The starting design was a 68-residue minibinder set against a large polyvalent protein associated domain-containing protein from Micrococcales, possibly one domain of it.

Target sequence: MEPFEFTVDGEIFRVSERIQHDGRMSYDFAWLNGPADGSYGYTLGCSPLGARMTREELVESGRGFASSFYEPGGIGEEDFPEHVAKRAR

Starting binder sequence: HIEYRASTDYDPEIGRVSVDMTGVDDGGMELEIEIYFAVADLEEAERIAAHLLVVAREILEKAFRKLQ

Modelled complex:
């Protein structure tokens, strides 16, 4: 699929497909309004060969990533308190 | 039953820490996630990596649940 952006709970991601050297589908997520000017992101790789994630599954993975960041005791609260305070407003 | 494997990498030339985690279930289904953060130094990289491992496992657990 073509790259697309989505928003979950106020967090904005861009996801694009990439085929790895072994032929596996990967999804690269860029967290556009995250800390560090969007240099923070993640990649999901799928098996078996030919496996794909739906748009809905991709959106839910982003929700999980953001939720884990902002949960009590998570990375946001402990290492990026200014970012967390900014987003709470 | 899912078996998890993880590794952490820090690249001081670009200031990036990453965590790579792979889960494999009993049927041979394999999912892999890699999470990266920009970090200023090794001390920050070590703190962030610990949190990334937690995040990676939570994402993979949810992904496996949906596939089953």
């Amino acid at each position: 699929m073509e790259p697309f952006e989505f928003t979950v709970d106020g967090e904005i991601f861009r996801v694009s497909e990439r085929i790895q050297h072994d032929g596996r589908m990967s999804y690269d997520f860029a967290w556009l309004n995250g800390p560090a000017d969007g240099s923070y992101g993640y990649t999901l790789g799928c098996s078996p060969l030919g496996a794909r994630m739906t748009r809905e599954e991709l959106v839910e993975s982003g929700r999980g990533f953001a939720s884990s960041f902002y949960e009590p005791g998570g990375i946001g609260e402990e290492d990026f308190p200014e970012h967390v305070a900014k987003r709470a407003r | 039953h899912i078996e998890y494997r993880a590794s952490t990498d820090y690249d001081p030339e670009i200031g990036r820490v990453s965590v790579d985690m792979t889960g494999v279930d009993d049927g041979g289904m394999e999912l892999e996630i890699e999470i990266y953060f920009a970090v200023a130094d090794l001390e920050e990289a070590e703190r962030i990596a610990a949190h990334l491992l937690v995040v990676a496992r939570e994402i993979l657990e949810k992904a496996f649940r949906k596939l089953q």

All structures and binding effects were computed, not measured. The binder's third strand paired with a target strand, its Glu30, Glu32, Glu34 and Tyr36 forming backbone hydrogen bonds with target Ser47, Gly45, Thr43 and Gly41, respectively. Binder Ile33, Ile35 and Phe37 met a largely aromatic surface, while the binder's helix lay across target Phe65, Ser68, Ile75 and Asp79. Each variant was compared with the baseline, the best design up to that point, and its mutations were carried forward only where stated.

The Ile33Thr variant was predicted to bind about as strongly as the baseline. Isoleucine had rested against target Tyr42 and Leu44, whereas threonine hydrogen-bonded to the backbone of target Thr43, perhaps offsetting the lost hydrophobic contact.

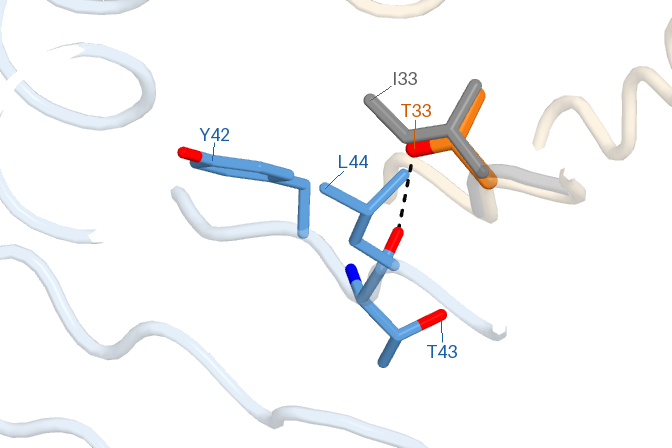
Ile33Thr, with the old side chain gray, the new one orange, and target Tyr42, Thr43 and Leu44 blue. These views use one predicted model apiece and draw its polar contacts as dashes; some don't hold up in repeat predictions, and the text doesn't count them.

For Ile33Val + Glu58Arg, the computed outcome was flat. Valine kept target Leu44 but lost Tyr42. Arginine preserved the hydrogen bond to target Ser68 and replaced a like-charge pairing with target Glu71 by a salt bridge. The effects may have cancelled, or both been small.

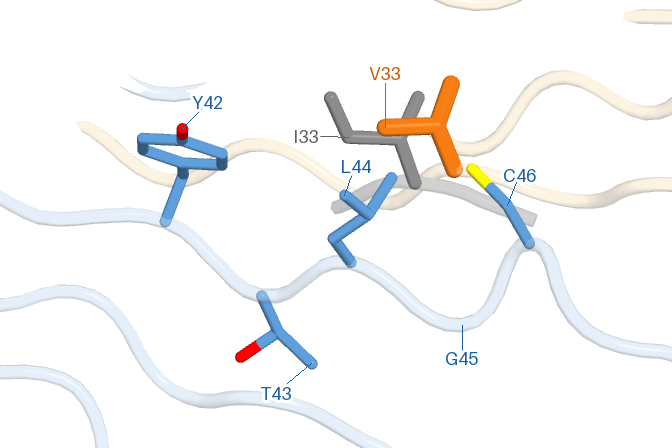
Ile33Val beside target Tyr42 through Cys46.

The Glu30Lys variant bound about as well in the model. Both residues lay against target Ser47 and paired with its backbone, an interaction that requires no particular charge.

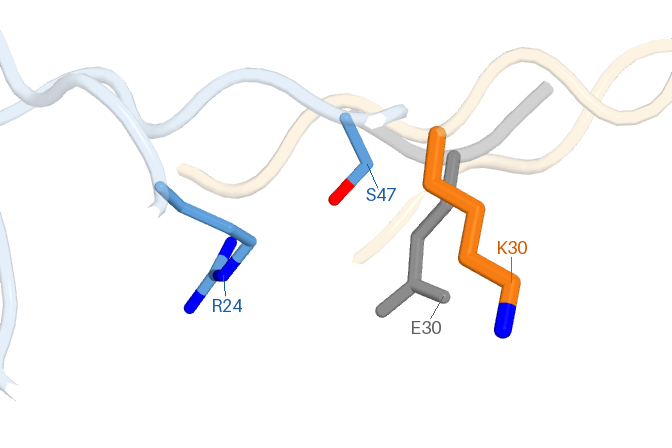
Glu30Lys with target Arg24 and Ser47.

Glu30Lys + Glu32Thr left the binder's predicted affinity essentially unaltered. Lys30 again held target Ser47. Thr32 exchanged the salt bridge with target Arg24 for hydrogen bonds to that residue and the Gly45 backbone, while binder Arg47 gained a salt bridge with target Glu78.

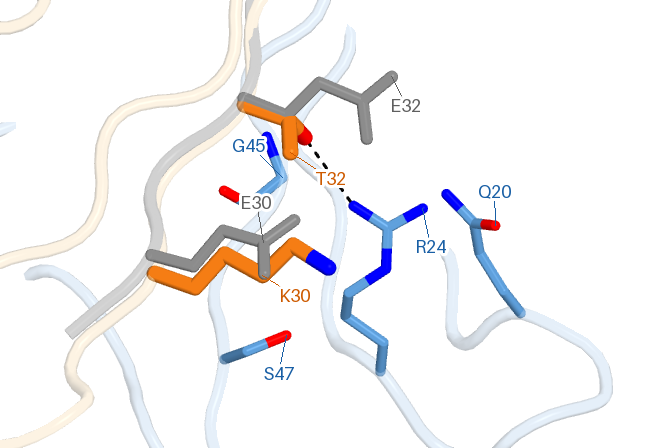
Glu30Lys + Glu32Thr with target Gln20, Arg24, Gly45 and Ser47.

After Glu30Tyr + Glu34Val + Leu52Ala, expected affinity was about the same. Tyr30 added contact with target Arg24, and Val34 maintained backbone pairing with target Thr43. Ala52 only grazed target Ile75, which leucine had covered, possibly offsetting any gain.

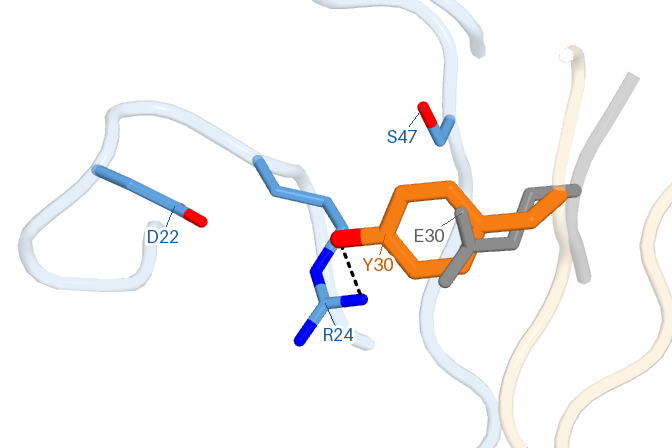
Glu30Tyr near target Asp22, Arg24 and Ser47.

The Tyr36Phe variant was modelled as binding about as strongly as the baseline. Backbone pairing and contacts with target Gly41 and Tyr42 persisted, suggesting that the hydroxyl contributed little.

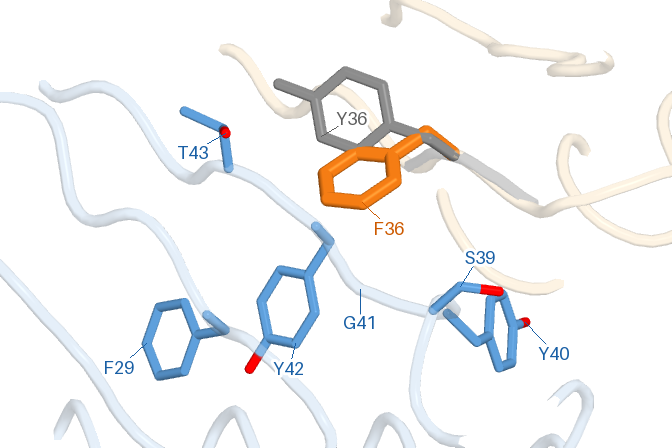
Tyr36Phe with target Phe29 and Ser39 through Thr43.

The computed effect of Met29Glu + Val55Ile on binding was neutral. Glutamate only skimmed target Pro48, where methionine had rested, and isoleucine reproduced valine's contacts with target Phe65 and Ser68. The methionine contact appeared dispensable.

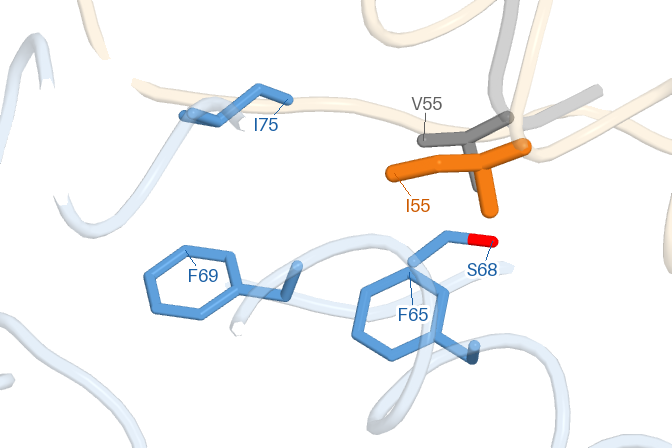
Val55Ile among target Phe65, Ser68, Phe69 and Ile75.

The Val55Ser variant was predicted to bind about equally well. The small, polar serine lost target Phe65 and scarcely reached Ser68, implying that hydrophobic bulk here added little in this baseline.

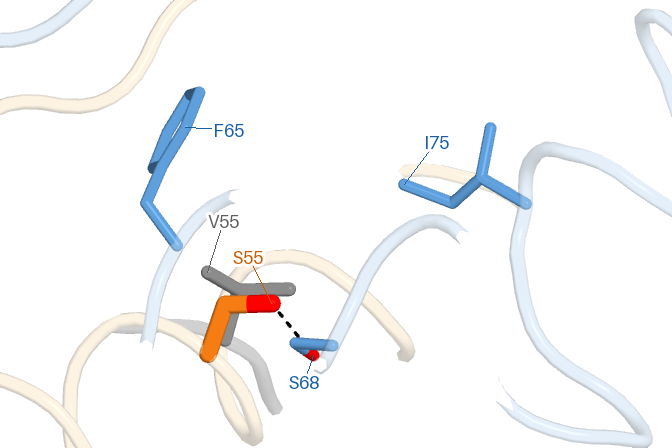
Val55Ser with target Phe65, Ser68 and Ile75.

Tyr36Val + Leu52Met + Glu58Leu did not appreciably alter modelled affinity. Val36 surrendered most contact with target Gly41 and Tyr42, and residue 52 switched from target Ile75 to Tyr40. Leu58 lost the hydrogen bond to target Ser68 but also removed a negative charge near Glu71, a possible compensation.

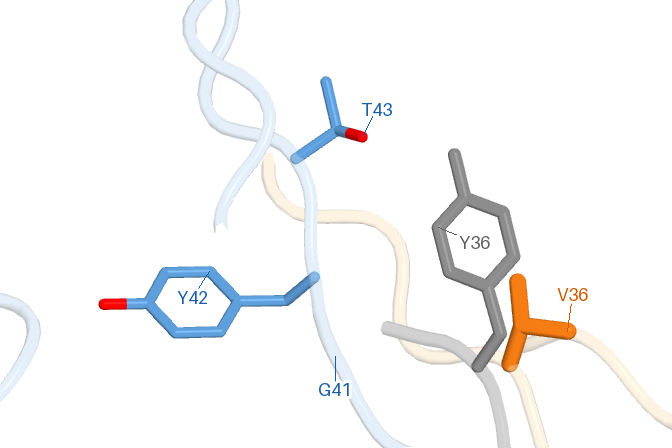
Tyr36Val beside target Gly41, Tyr42 and Thr43.

Following Glu34Ile + Phe37Tyr, predicted affinity was effectively unchanged. Ile34 retained the backbone bond to target Thr43, consistent with the ease with which β-branched residues fit strands. Tyr37 kept an aromatic ring against target Tyr40, Ile75 and Phe80, although it lost Phe69.

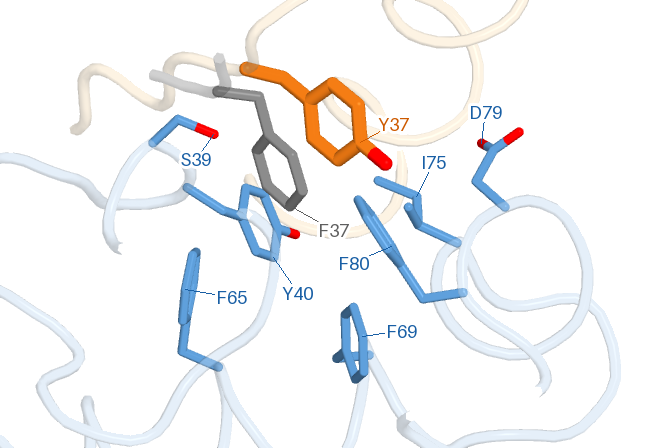
Phe37Tyr among target Tyr40, Phe65, Phe69, Ile75 and Phe80.

The Glu30Leu + Leu31Ile variant was expected to bind about as tightly as the baseline. Leu30 preserved the interactions with target Ser47, whereas Ile31 left target Cys46 and merely brushed Gly45. Backbone pairing may have mattered more than side-chain identity at this end of the strand.

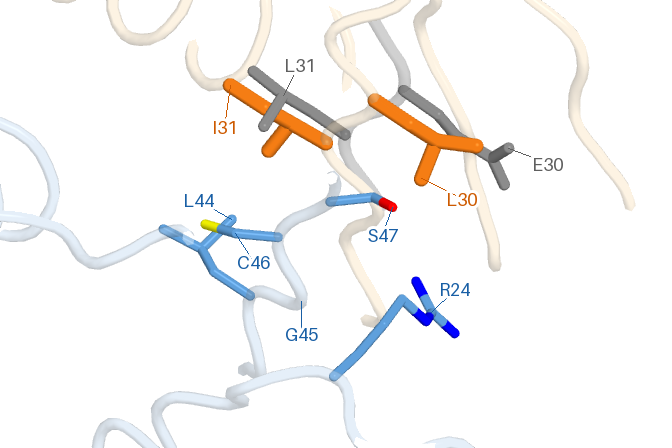
Glu30Leu + Leu31Ile with target Arg24 and Leu44 through Ser47.

For Tyr36Gly + Ile48Val + Glu58Lys, computed binding was level with the baseline. Gly36 gave up the pairing with target Gly41 and the ring contact with Tyr42, and Val48 no longer reached target Asp79. Lys58 traded the hydrogen bond to target Ser68 for a salt bridge with Glu71, which may have balanced these losses.

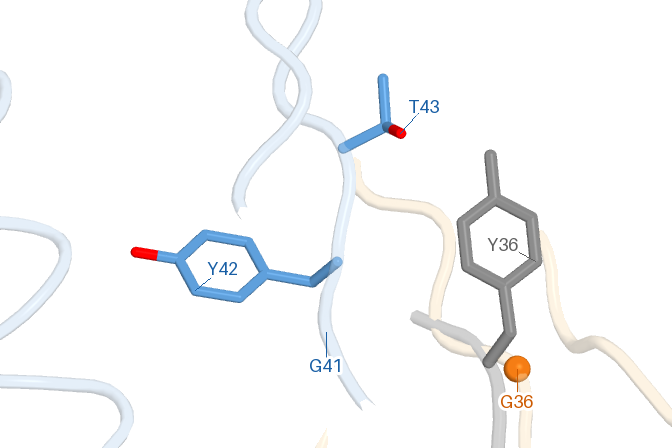
Tyr36Gly beside target Gly41, Tyr42 and Thr43.

The Phe37Val variant was predicted to bind far better and became the baseline. Valine kept target Tyr40 and Phe80 while releasing Phe69 and Ile75. Binder Ala38 gained a backbone hydrogen bond to target Ser39, and binder His51 settled against target Asp79, although binder Leu31 and Val55 lost contacts. A plausible inference was that a ring, whether phenylalanine or tyrosine, crowded this site, and that a compact side chain let the end of the strand approach the target.

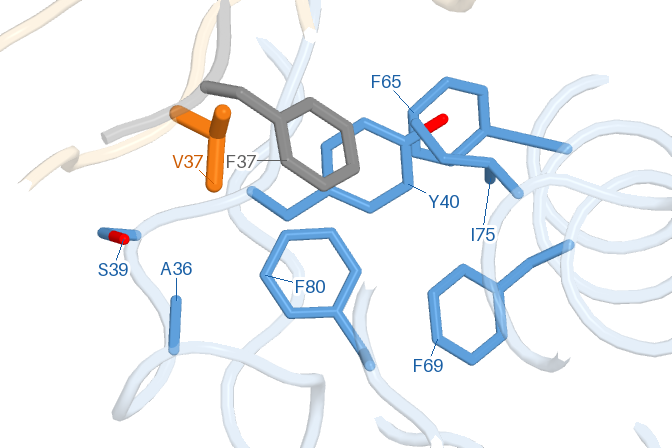
Phe37Val among target Ser39, Tyr40, Phe69, Ile75 and Phe80.

Glu32Thr + Ile59Met + Lys66Leu increased predicted affinity, and all three were carried forward. Thr32 added a hydrogen bond to the backbone of target Gly45, while the salt bridge with target Arg24 passed to binder Glu30. The longer Met59 reached target Tyr42 as well as Phe65. Leu66 lightly met target Glu57 and Glu60, where lysine had by then lacked stable contact. Binder Leu31 and Val55 regained target Cys46 and Phe65, respectively. No single mutation could be credited.

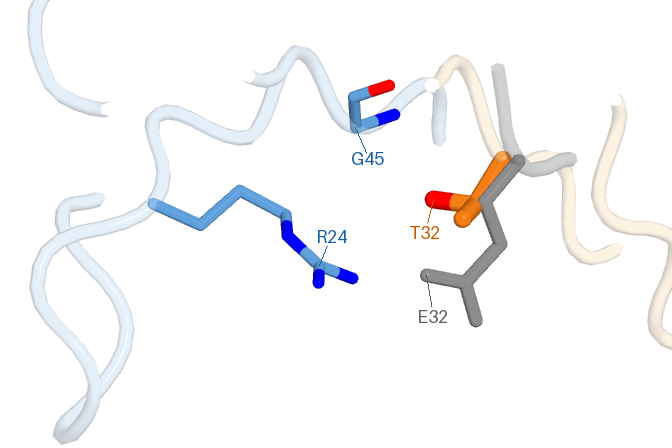
Glu32Thr with target Arg24 and Gly45.

After Val55Pro + Lys62Leu, modelled affinity improved, and both mutations entered the baseline. Pro55 lost target Phe65 and only grazed Tyr40 and Ser68. Leu62 made glancing contacts with target Glu60, Ser61 and Gly64, where lysine had brushed only the last. Elsewhere, binder Met59 gained target Ser61 and Gly64, binder Leu52 moved from target Tyr40 to Ile75, and binder His51 lost target Glu78. The mutated residues' own contacts did not explain the gain. Proline usually distorts a helix, so the pair may have reseated it.

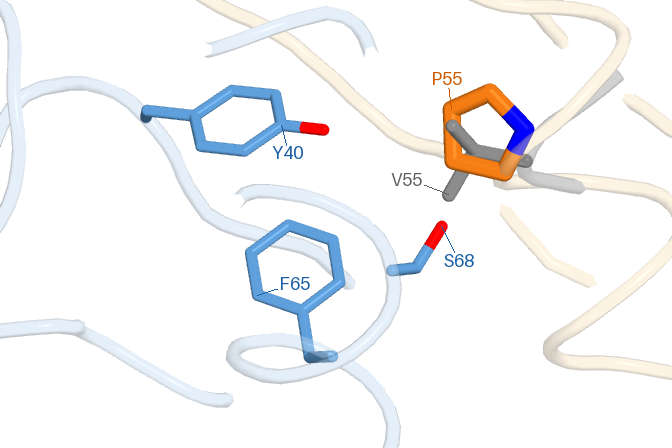
Val55Pro near target Tyr40, Phe65 and Ser68.

The Tyr36Phe + Leu66Gln variant was predicted to bind about as strongly as the baseline. Phenylalanine again reproduced tyrosine's contacts. Gln66 lost target Glu60 but stayed against Glu57 and hydrogen-bonded to its backbone, suggesting that this acidic patch accepted polar and nonpolar partners alike.

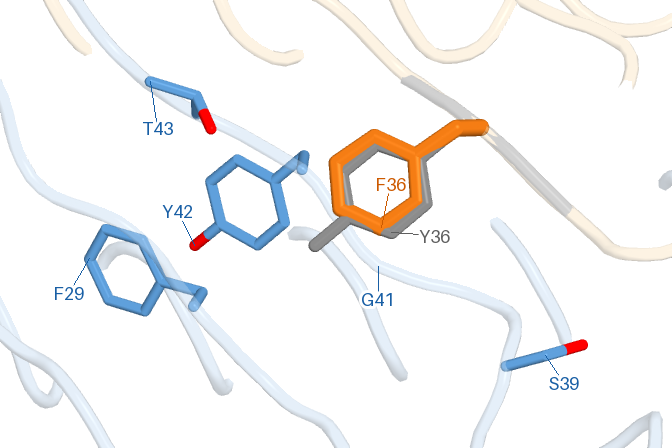
Tyr36Phe with target Phe29, Ser39, Gly41, Tyr42 and Thr43.

For Glu30Gln + Tyr36Ile + Ile48Tyr, the computed outcome was strongly negative for binding. Neutral Gln30 lost the salt bridge with target Arg24, Ile36 lost target Tyr42, and Tyr48 extended from target Asp79 to Phe80. Crowding by the new ring, or loss of the salt bridge once binder Glu32 was gone, could have been responsible. Positions 30 and 36 had tolerated substitution in the starting design, but the cause was not isolated.

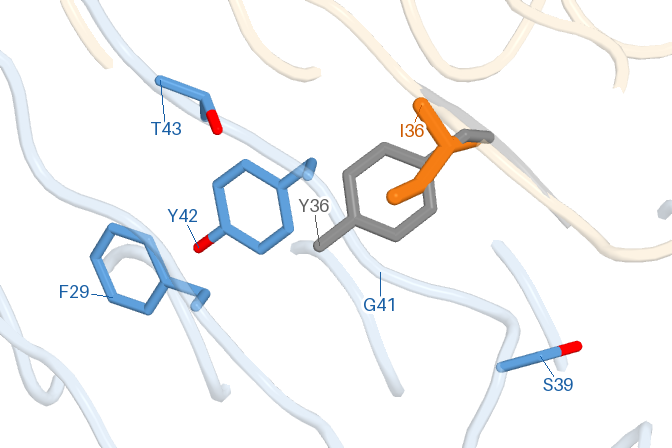
Tyr36Ile with target Phe29, Ser39, Gly41, Tyr42 and Thr43.

The Val37Thr + Pro55Val variant was expected to bind about as well as the baseline. Threonine, close to valine in shape, kept target Tyr40 and Phe80. Val55 engaged target Phe65 and Ile75, while binder Met59 lost target Gly64. This suggested that size mattered more than polarity at position 37, and that proline was not essential at 55.

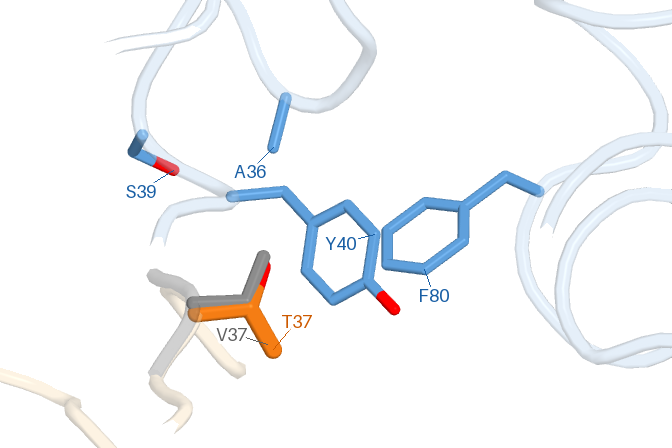
Val37Thr among target Ala36, Ser39, Tyr40 and Phe80.

The best design carried Glu32Thr + Phe37Val + Val55Pro + Ile59Met + Lys62Leu + Lys66Leu. It was predicted to bind far better than the start, with a confidently modelled interface.

Final binder sequence: HIEYRASTDYDPEIGRVSVDMTGVDDGGMELTIEIYVAVADLEEAERIAAHLLVPAREMLELAFRLLQ

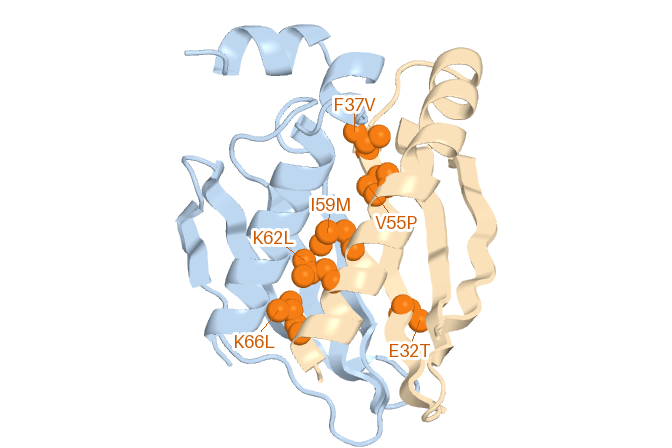
The final complex, with the target pale blue, the binder pale orange, and side chains differing from the start as orange spheres.

Overall, the predictions favored a binder strand paired through positions 30, 32, 34 and 36 with target Gly41 to Ser47, extended by a bond from binder Ala38 to target Ser39. Side chains at the paired positions were largely interchangeable in the starting design. The clearest preference was for a small, β-branched residue at 37, against target Tyr40 and Phe80. In the favored design, hydrophobic binder residues at 33, 35, 52 and 59 covered target Tyr42, Leu44, Phe65 and Ile75, while binder Arg47 and His51 engaged target Asp79. Binder Thr32, Met59 and Leu62 were supported only as parts of combinations, and positions 55 and 66 were permissive. The predictions argued against an aromatic ring at 37 and against combining a bulky residue at 48 with loss of both the ring at 36 and the acidic partner for target Arg24.